User: I'd like to follow this design change by change. How does the starting binder sit on its target, and what can we really know about it?
Target, a bacterial zinc finger DksA/TraR C4-type domain-containing protein: MIKKIEYQAYIAKQKSILLAEKARVEEELKAINKFPQYGDTEEANAQEVERFEGYKGLELSVKTLLKDITTALDNIDNNKYGLCNICDNQIEANRLEVFPAALTCVVCSKKQKK
Starting design, a 67-residue minibinder: QESLEERLENIEYDIEEFRRQRERNRRKIRKAGMPPEFFPSEYERGYERARRLLRRIEEELREEEAQ

Advisor: The structures here are models, and whether a mutation helps, hurts or changes nothing is also a computed verdict, not a laboratory result. In the model, two binder helices joined by a loop lie along the target's helices. On helix 1, Y13 reaches the target's V106, S109 and K110, F18 meets V98 and F99, and K28 and K31 lie near G54. The loop puts M34, P35, F38 and F39 by the target's A31, I32 and F35. On helix 2, E42 pairs with the target's R24, R49 with E21, and R56 with E97. Each step changes the parent, meaning the running best design.

User: The first step combines K31R and Y43F. What are those residues doing?

Advisor: K31, on helix 1, lies against the target's E50 and G54. Y43, on helix 2, rests on L65 and F99. Predicted affinity holds level, so the parent stays. R31 forms salt bridges with E50 and E53, while F43 touches S61 and L65. Both swaps are conservative, one keeping the positive charge and the other the ring, which probably explains the small effect.

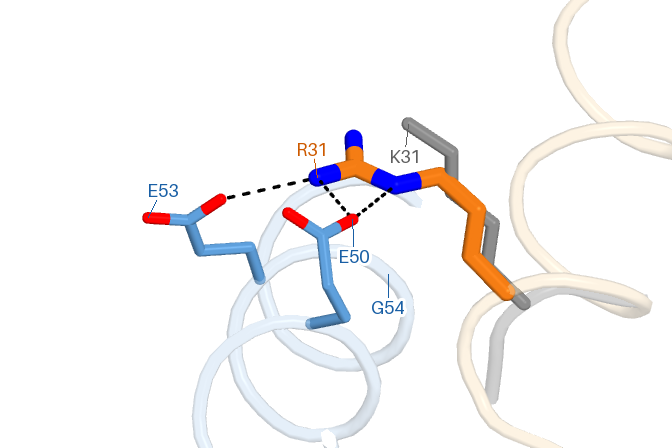
K31R near the target's E50, E53 and G54, with the old side chain gray, the new one orange and the target's residues blue. Only one of the repeated predictions is pictured each time, with dashes for its possible hydrogen bonds; the text counts only contacts that most of the models share.

User: Next come P40Y, in the loop, and R45Y, on helix 2. What is there beforehand?

Advisor: P40 has only marginal contact with the target's E28. R45 lies against the target's R24, another positive charge. The double mutant underperforms in silico, and the parent is kept. Y40's backbone now hydrogen-bonds to E28, and Y45 still covers R24 without the like charge. Those changes look favorable, so the contacts don't explain the result. Elsewhere, I11 loses its contact with V98.

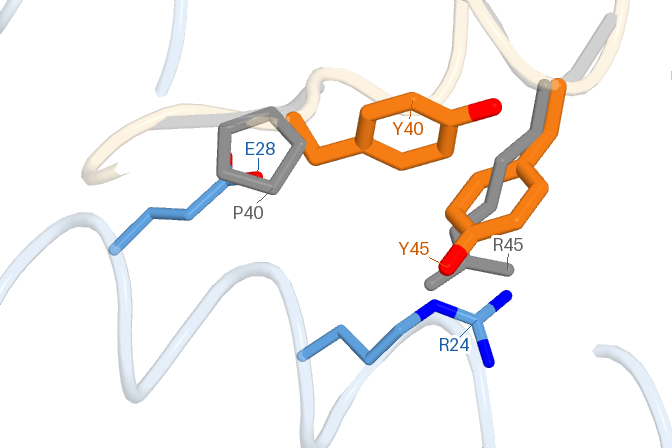
P40Y and R45Y beside the target's R24 and E28.

User: How about R7H on helix 1 with R49L on helix 2?

Advisor: R7 only grazes the target's N94. R49 does more: it has a salt bridge with E21, a hydrogen bond to the backbone of V98, and contact with V98's side chain. Predicted binding is weaker, and neither mutation is carried forward. H7 still only grazes N94, and L49 keeps just the V98 contact. Losing R49's charge pairing is the likelier cause, though the mutations aren't tested apart.

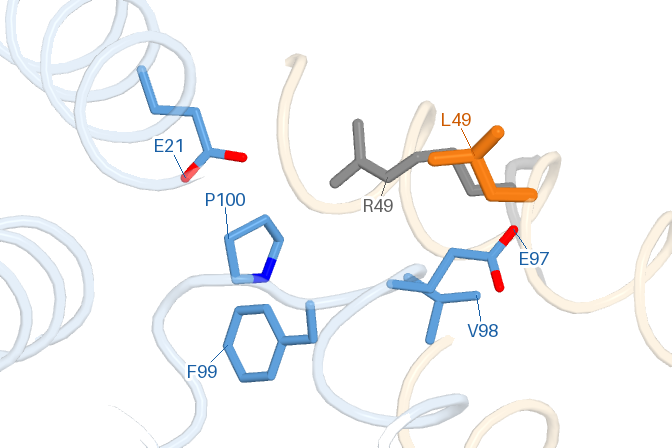
R49L near the target's E21, E97, V98, F99 and P100.

User: Then K28F on helix 1, together with F39P in the loop?

Advisor: K28 lies over the target's G54, G57 and L58, with no acidic partner. F39 touches A31 and I32. The pair matches the parent in silico without beating it, so the parent remains. F28 covers the same three residues, while P39 has no lasting contact. A gain at one site may offset a loss at the other, but this step can't show that.

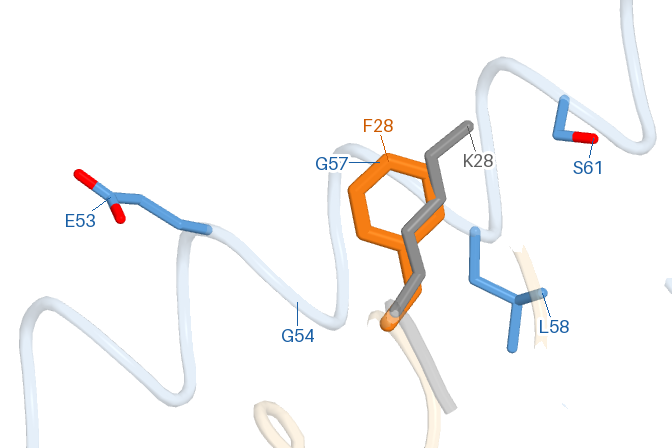
K28F over the target's E53, G54, G57, L58 and S61.

User: Y13V and K31E, both on helix 1, are next. What is at stake?

Advisor: Y13 touches the target's V106, S109 and K110 and hydrogen-bonds to S109. K31 sits by E50 and G54. Predicted affinity decreases sharply, and the parent stands. V13 keeps V106 and K110 but can't make the hydrogen bond, and E31 puts a negative charge beside the negative E50. Either could contribute, and the repulsion is an especially plausible cause.

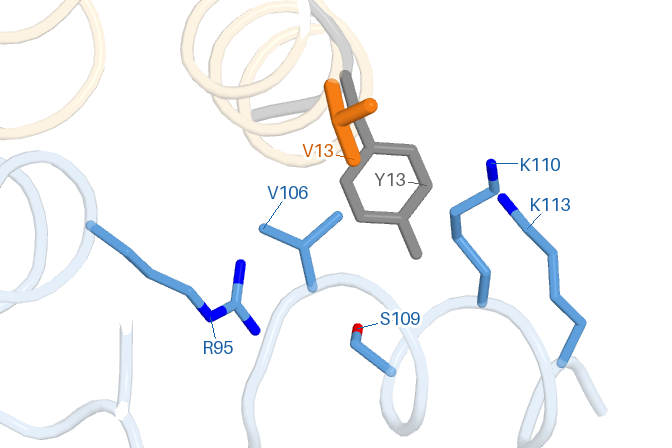
Y13V near the target's R95, V106, S109, K110 and K113.

User: Y13 changes again, this time as Y13N, along with K28E. What happens?

Advisor: The old contacts are as before: Y13 on V106, S109 and K110, with its hydrogen bond, and K28 over G54, G57 and L58. This time predicted binding is about the same, and the parent is retained. N13 keeps only V106, and E28 covers the same residues as the lysine. E17 gains a salt bridge with the target's R95, which may compensate. Losing Y13's contacts therefore isn't always costly in the predictions.

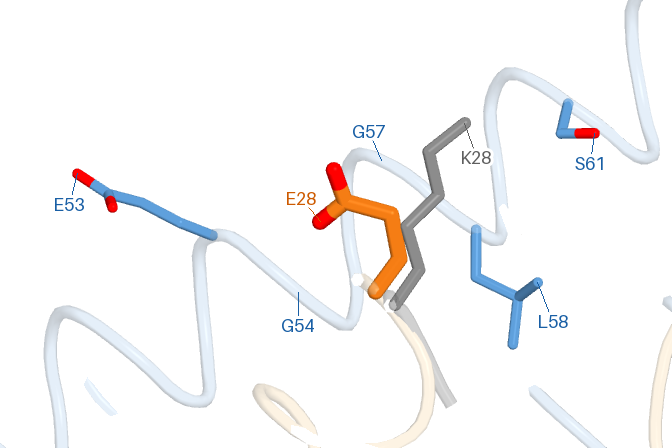
K28E near the target's E53, G54, G57, L58 and S61.

User: What about R7Q with K28L, both on helix 1?

Advisor: R7 grazes N94, and K28 still lies over G54, G57 and L58. The double mutant outperforms the parent in silico and becomes the new parent. Q7 hydrogen-bonds to the target's N94, and L28 rests on G57 and L58. A nonpolar side chain suits L58, and the new hydrogen bond may help too, but the two contributions can't be separated.

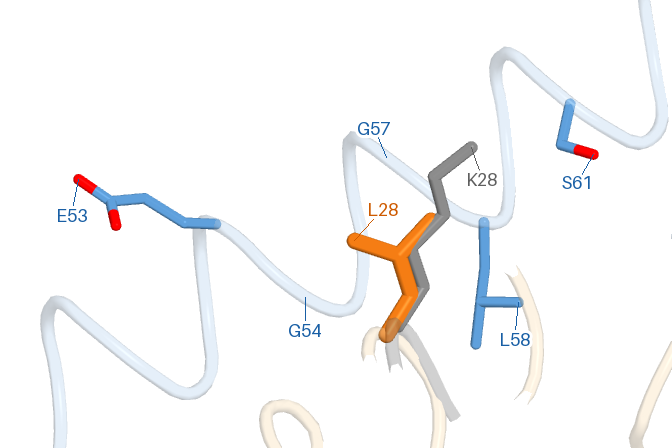
K28L near the target's E53, G54, G57, L58 and S61.

User: From that new parent, F38Y in the loop goes with Y43F on helix 2. What do they alter?

Advisor: F38 rests on the target's F35, and Y43 on L65 and F99. In silico, the result is a tie, so the parent doesn't change. Y38 shifts to A31, and F43 keeps L65 but not F99. Each mutation adds or removes one hydroxyl and keeps the aromatic ring, which likely accounts for the small effect.

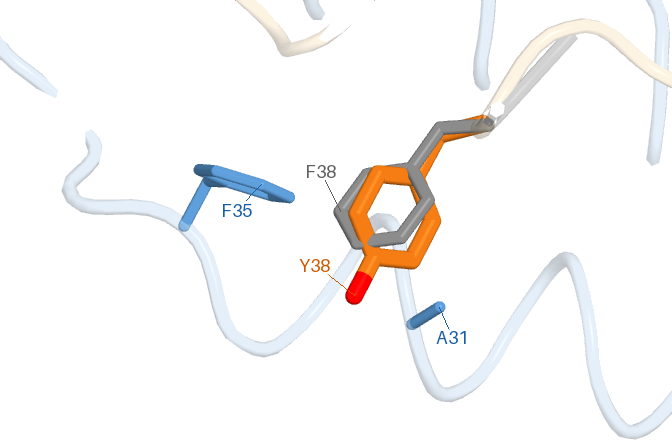
F38Y near the target's A31 and F35.

User: Now Y13L and F18Q, both on helix 1?

Advisor: Y13 still holds V106, S109 and K110, with its hydrogen bond to S109. F18 lies against V98 and F99. Predicted binding is weaker, and both mutations are dropped. L13 touches only V106, and Q18 only F99. A polar glutamine probably suits that nonpolar patch less well than phenylalanine, though Y13's lost contacts may matter as well.

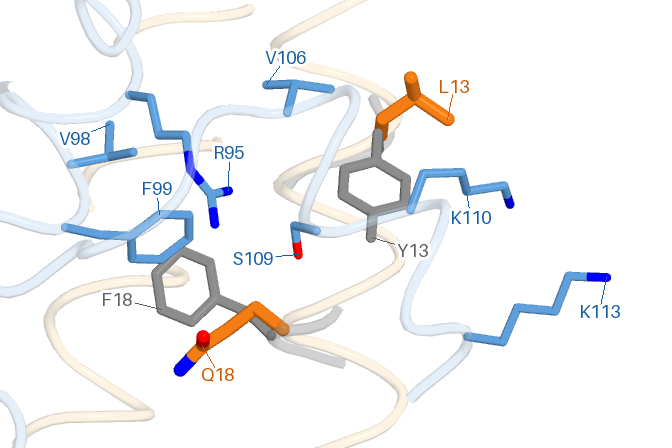
Y13L and F18Q near the target's R95, V98, F99, V106, S109, K110 and K113.

User: And N25S on helix 1 with P40K in the loop?

Advisor: N25 hydrogen-bonds to the target's S61, and P40 touches L58 and V62. Predicted affinity is preserved, so the parent carries on. S25 only brushes L58, K40 comes marginally near E28, and S41 loses its hydrogen bonds to E28. With that much lost, a drop might be expected, and the contacts don't explain why none is predicted.

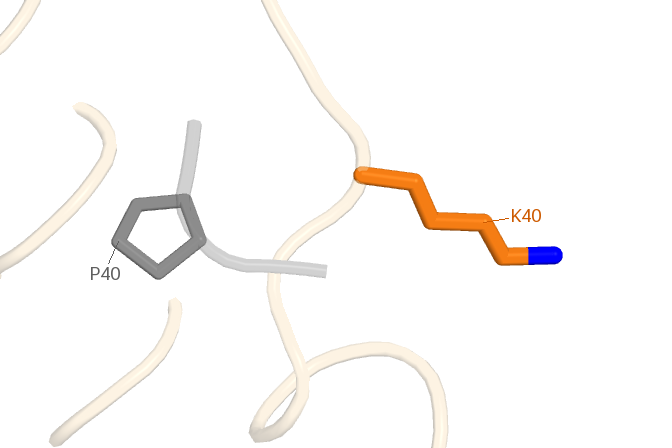
P40K, with the old binder laid onto the new pose and no target residue close enough to be drawn.

User: Next, Q7N on helix 1 and E42W on helix 2. What do Q7 and E42 contribute?

Advisor: Q7 hydrogen-bonds to N94. E42 has a salt bridge with the target's R24 and touches L65, though it also sits near the like-charged E21. The double mutant underperforms by a wide margin in silico, and the parent is unchanged. N7, a shorter side chain, only grazes N94, and W42 keeps L65 alone. The lost pairing with R24 is a likely factor, but N7 can't be cleared.

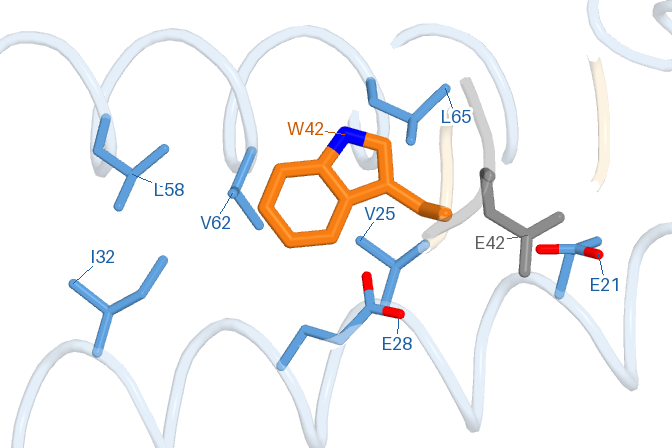
E42W near the target's E21, V25, E28, I32, L58, V62 and L65.

User: What do N10F and D14E do on helix 1?

Advisor: N10 touches the target's V106, and D14 has a salt bridge with R95. Predicted affinity decreases, and the parent holds its place. Yet F10 reaches both E92 and V106, while E14 keeps the salt bridge and also touches V98. The contacts look fuller, so they don't explain the loss.

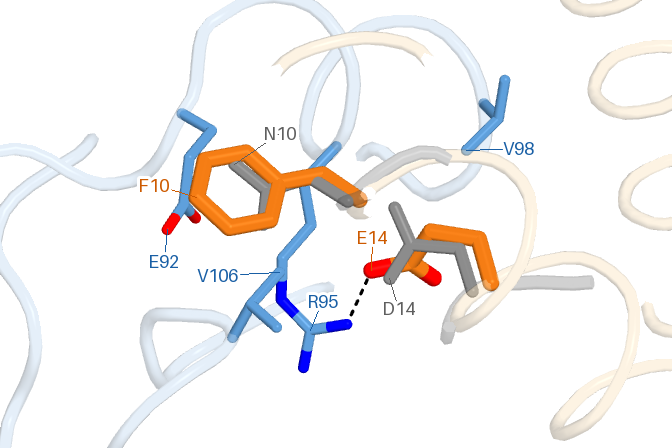
N10F and D14E near the target's E92, R95, V98 and V106.

User: Then F39G in the loop and L53V on helix 2?

Advisor: In this parent, F39 has only slight contact with the target's E28, and L53 rests on N94 and V98. Predicted binding is stronger, so the double mutant becomes the parent. G39 still makes only slight contact, now with E28 and L58. V53 touches N94, E97 and V98, and nearby R56 gains a hydrogen bond to N94. Perhaps F39's large ring was contributing little, while valine stays nonpolar against V98. Which mutation matters more is unknown.

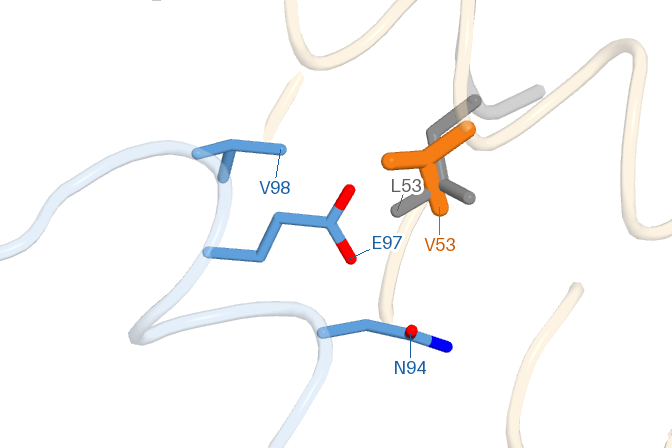
L53V near the target's N94, E97 and V98.

User: With that parent, what about E42G and Y43F, neighbors on helix 2?

Advisor: E42 again pairs with R24 and touches E21 and L65. Y43 now makes only slight contact with S61 and L65. The change underperforms in silico, and the parent survives. G42 has no lasting contact, and F43 only grazes S61. The missing salt bridge is the likelier reason, since Y43F came with no predicted loss in two earlier pairings.

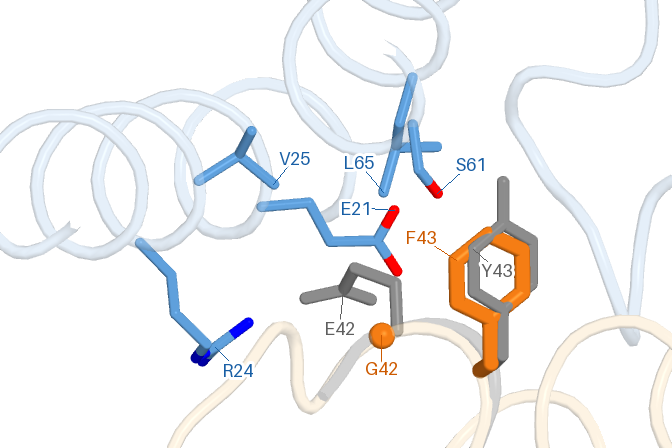
E42G and Y43F near the target's E21, R24, V25, S61 and L65.

User: How do N10D on helix 1 and A50L on helix 2 fare?

Advisor: N10 lies against V106, and A50 against V98. Predicted binding is weaker, and the parent is kept. D10 still touches V106 but brings a negative charge near the target's E92. L50 still meets V98, while I11 loses that residue and E17 loses its salt bridge with R95. Repulsion at E92 is a reasonable suspect, but the larger L50 could also be at fault.

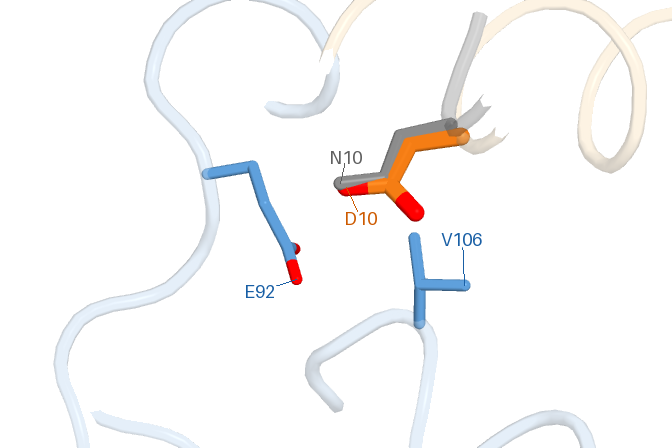
N10D near the target's E92 and V106.

User: K31Q on helix 1 and M34I in the loop come next. What do they replace?

Advisor: K31 touches E50 and G54 and has a salt bridge with E53. M34 meets the target's F35, Y55 and L58. In silico, there is no clear difference, so the parent stays put. Q31 keeps E50 and G54 and hydrogen-bonds to E50's backbone, which may make up for the lost salt bridge. I34 keeps F35 and Y55.

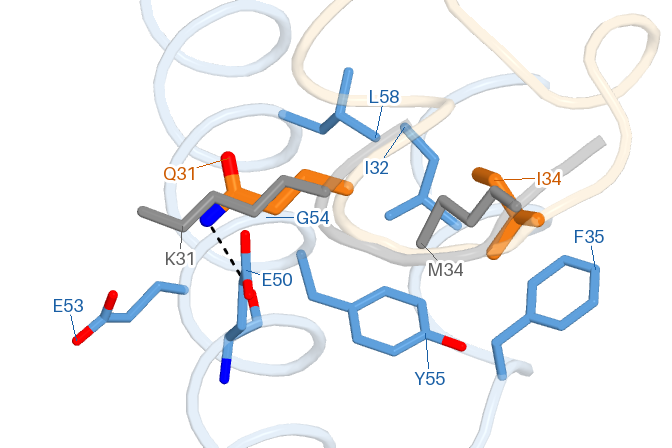
K31Q and M34I near the target's I32, F35, E50, E53, G54, Y55 and L58.

User: And A50P with I57V, both on helix 2?

Advisor: A50 rests on V98, and I57 only skirts N94. Predicted affinity falls steeply, and neither mutation is adopted. Both new residues keep those same contacts, but I11 and F18 lose V98, and E17 loses its hydrogen bond to S109. Proline fits poorly inside a helix, so a disturbed helix 2 is the likely cause.

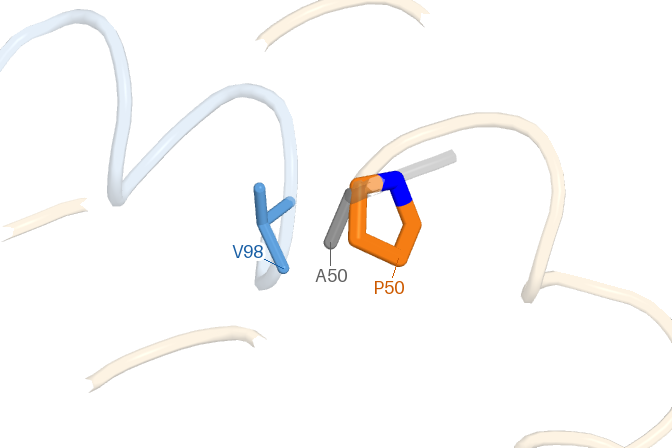
A50P near the target's V98.

User: Last, D14M on helix 1 with M34I in the loop?

Advisor: D14 touches R95 and forms a salt bridge with it, and M34 meets F35, Y55 and L58. The pair performs on par with the parent in silico, so the parent stands. M14 gives up the charge pairing but rests on N94 and R95, and I34 keeps only F35. Contact with R95 may partly replace the salt bridge.

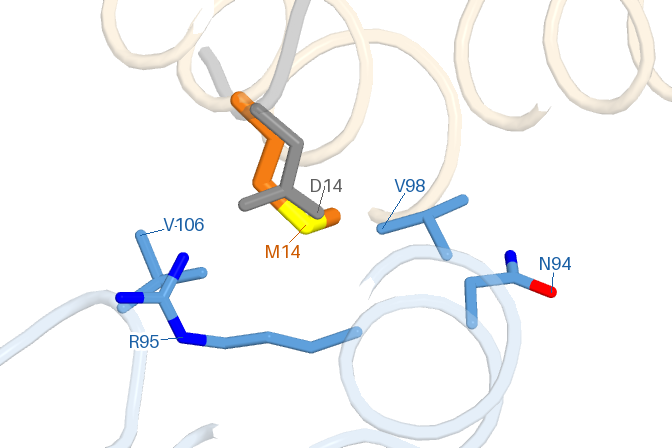
D14M near the target's N94, R95, V98 and V106.

User: So which design comes out on top, and what does this target want from a binder?

Advisor: The best is the parent from the F39G and L53V step, which also carries R7Q and K28L. It outperforms the starting design in silico, and its modelled interface is confident.
Best design: QESLEEQLENIEYDIEEFRRQRERNRRLIRKAGMPPEFGPSEYERGYERARRVLRRIEEELREEEAQ

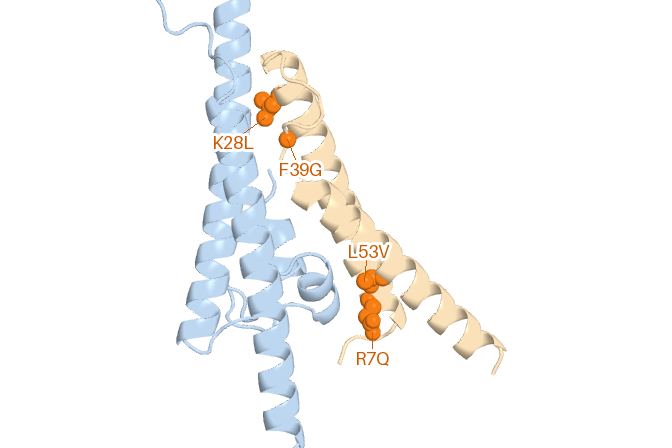
The whole complex, with the target pale blue, the binder pale orange and the side chains that differ from the start as orange spheres.

The predictions favor matching each part of the surface. Around the target's V98 and F99, they favor nonpolar side chains: F18, a small A50 and V53. Proline at 50 is best avoided. By L58, leucine at 28 belongs to a winning pair, while phenylalanine and glutamate there only tie, each with a partner mutation. In the loop, M34 and F38 tolerate similar nonpolar or aromatic side chains near F35, and position 39 doesn't need a large one.

Charge matters at the edges. E42 opposite the target's R24 and R49 opposite E21 look worth keeping, since every step that removes either is predicted to be worse. Position 31, facing E50 and E53, accepts lysine, arginine or glutamine, but an acid there accompanies a large predicted loss. An acid at 10, near E92, is also suspect.

Some lessons stay open. Glutamine at 7 can hydrogen-bond to N94, but its share of the gain is unknown. Y13 makes rich contacts around S109, yet its replacements range from no change to a large predicted loss. D14's salt bridge with R95 isn't clearly essential either. Most of these mutations are tested in pairs, so single changes would be the clearest next test.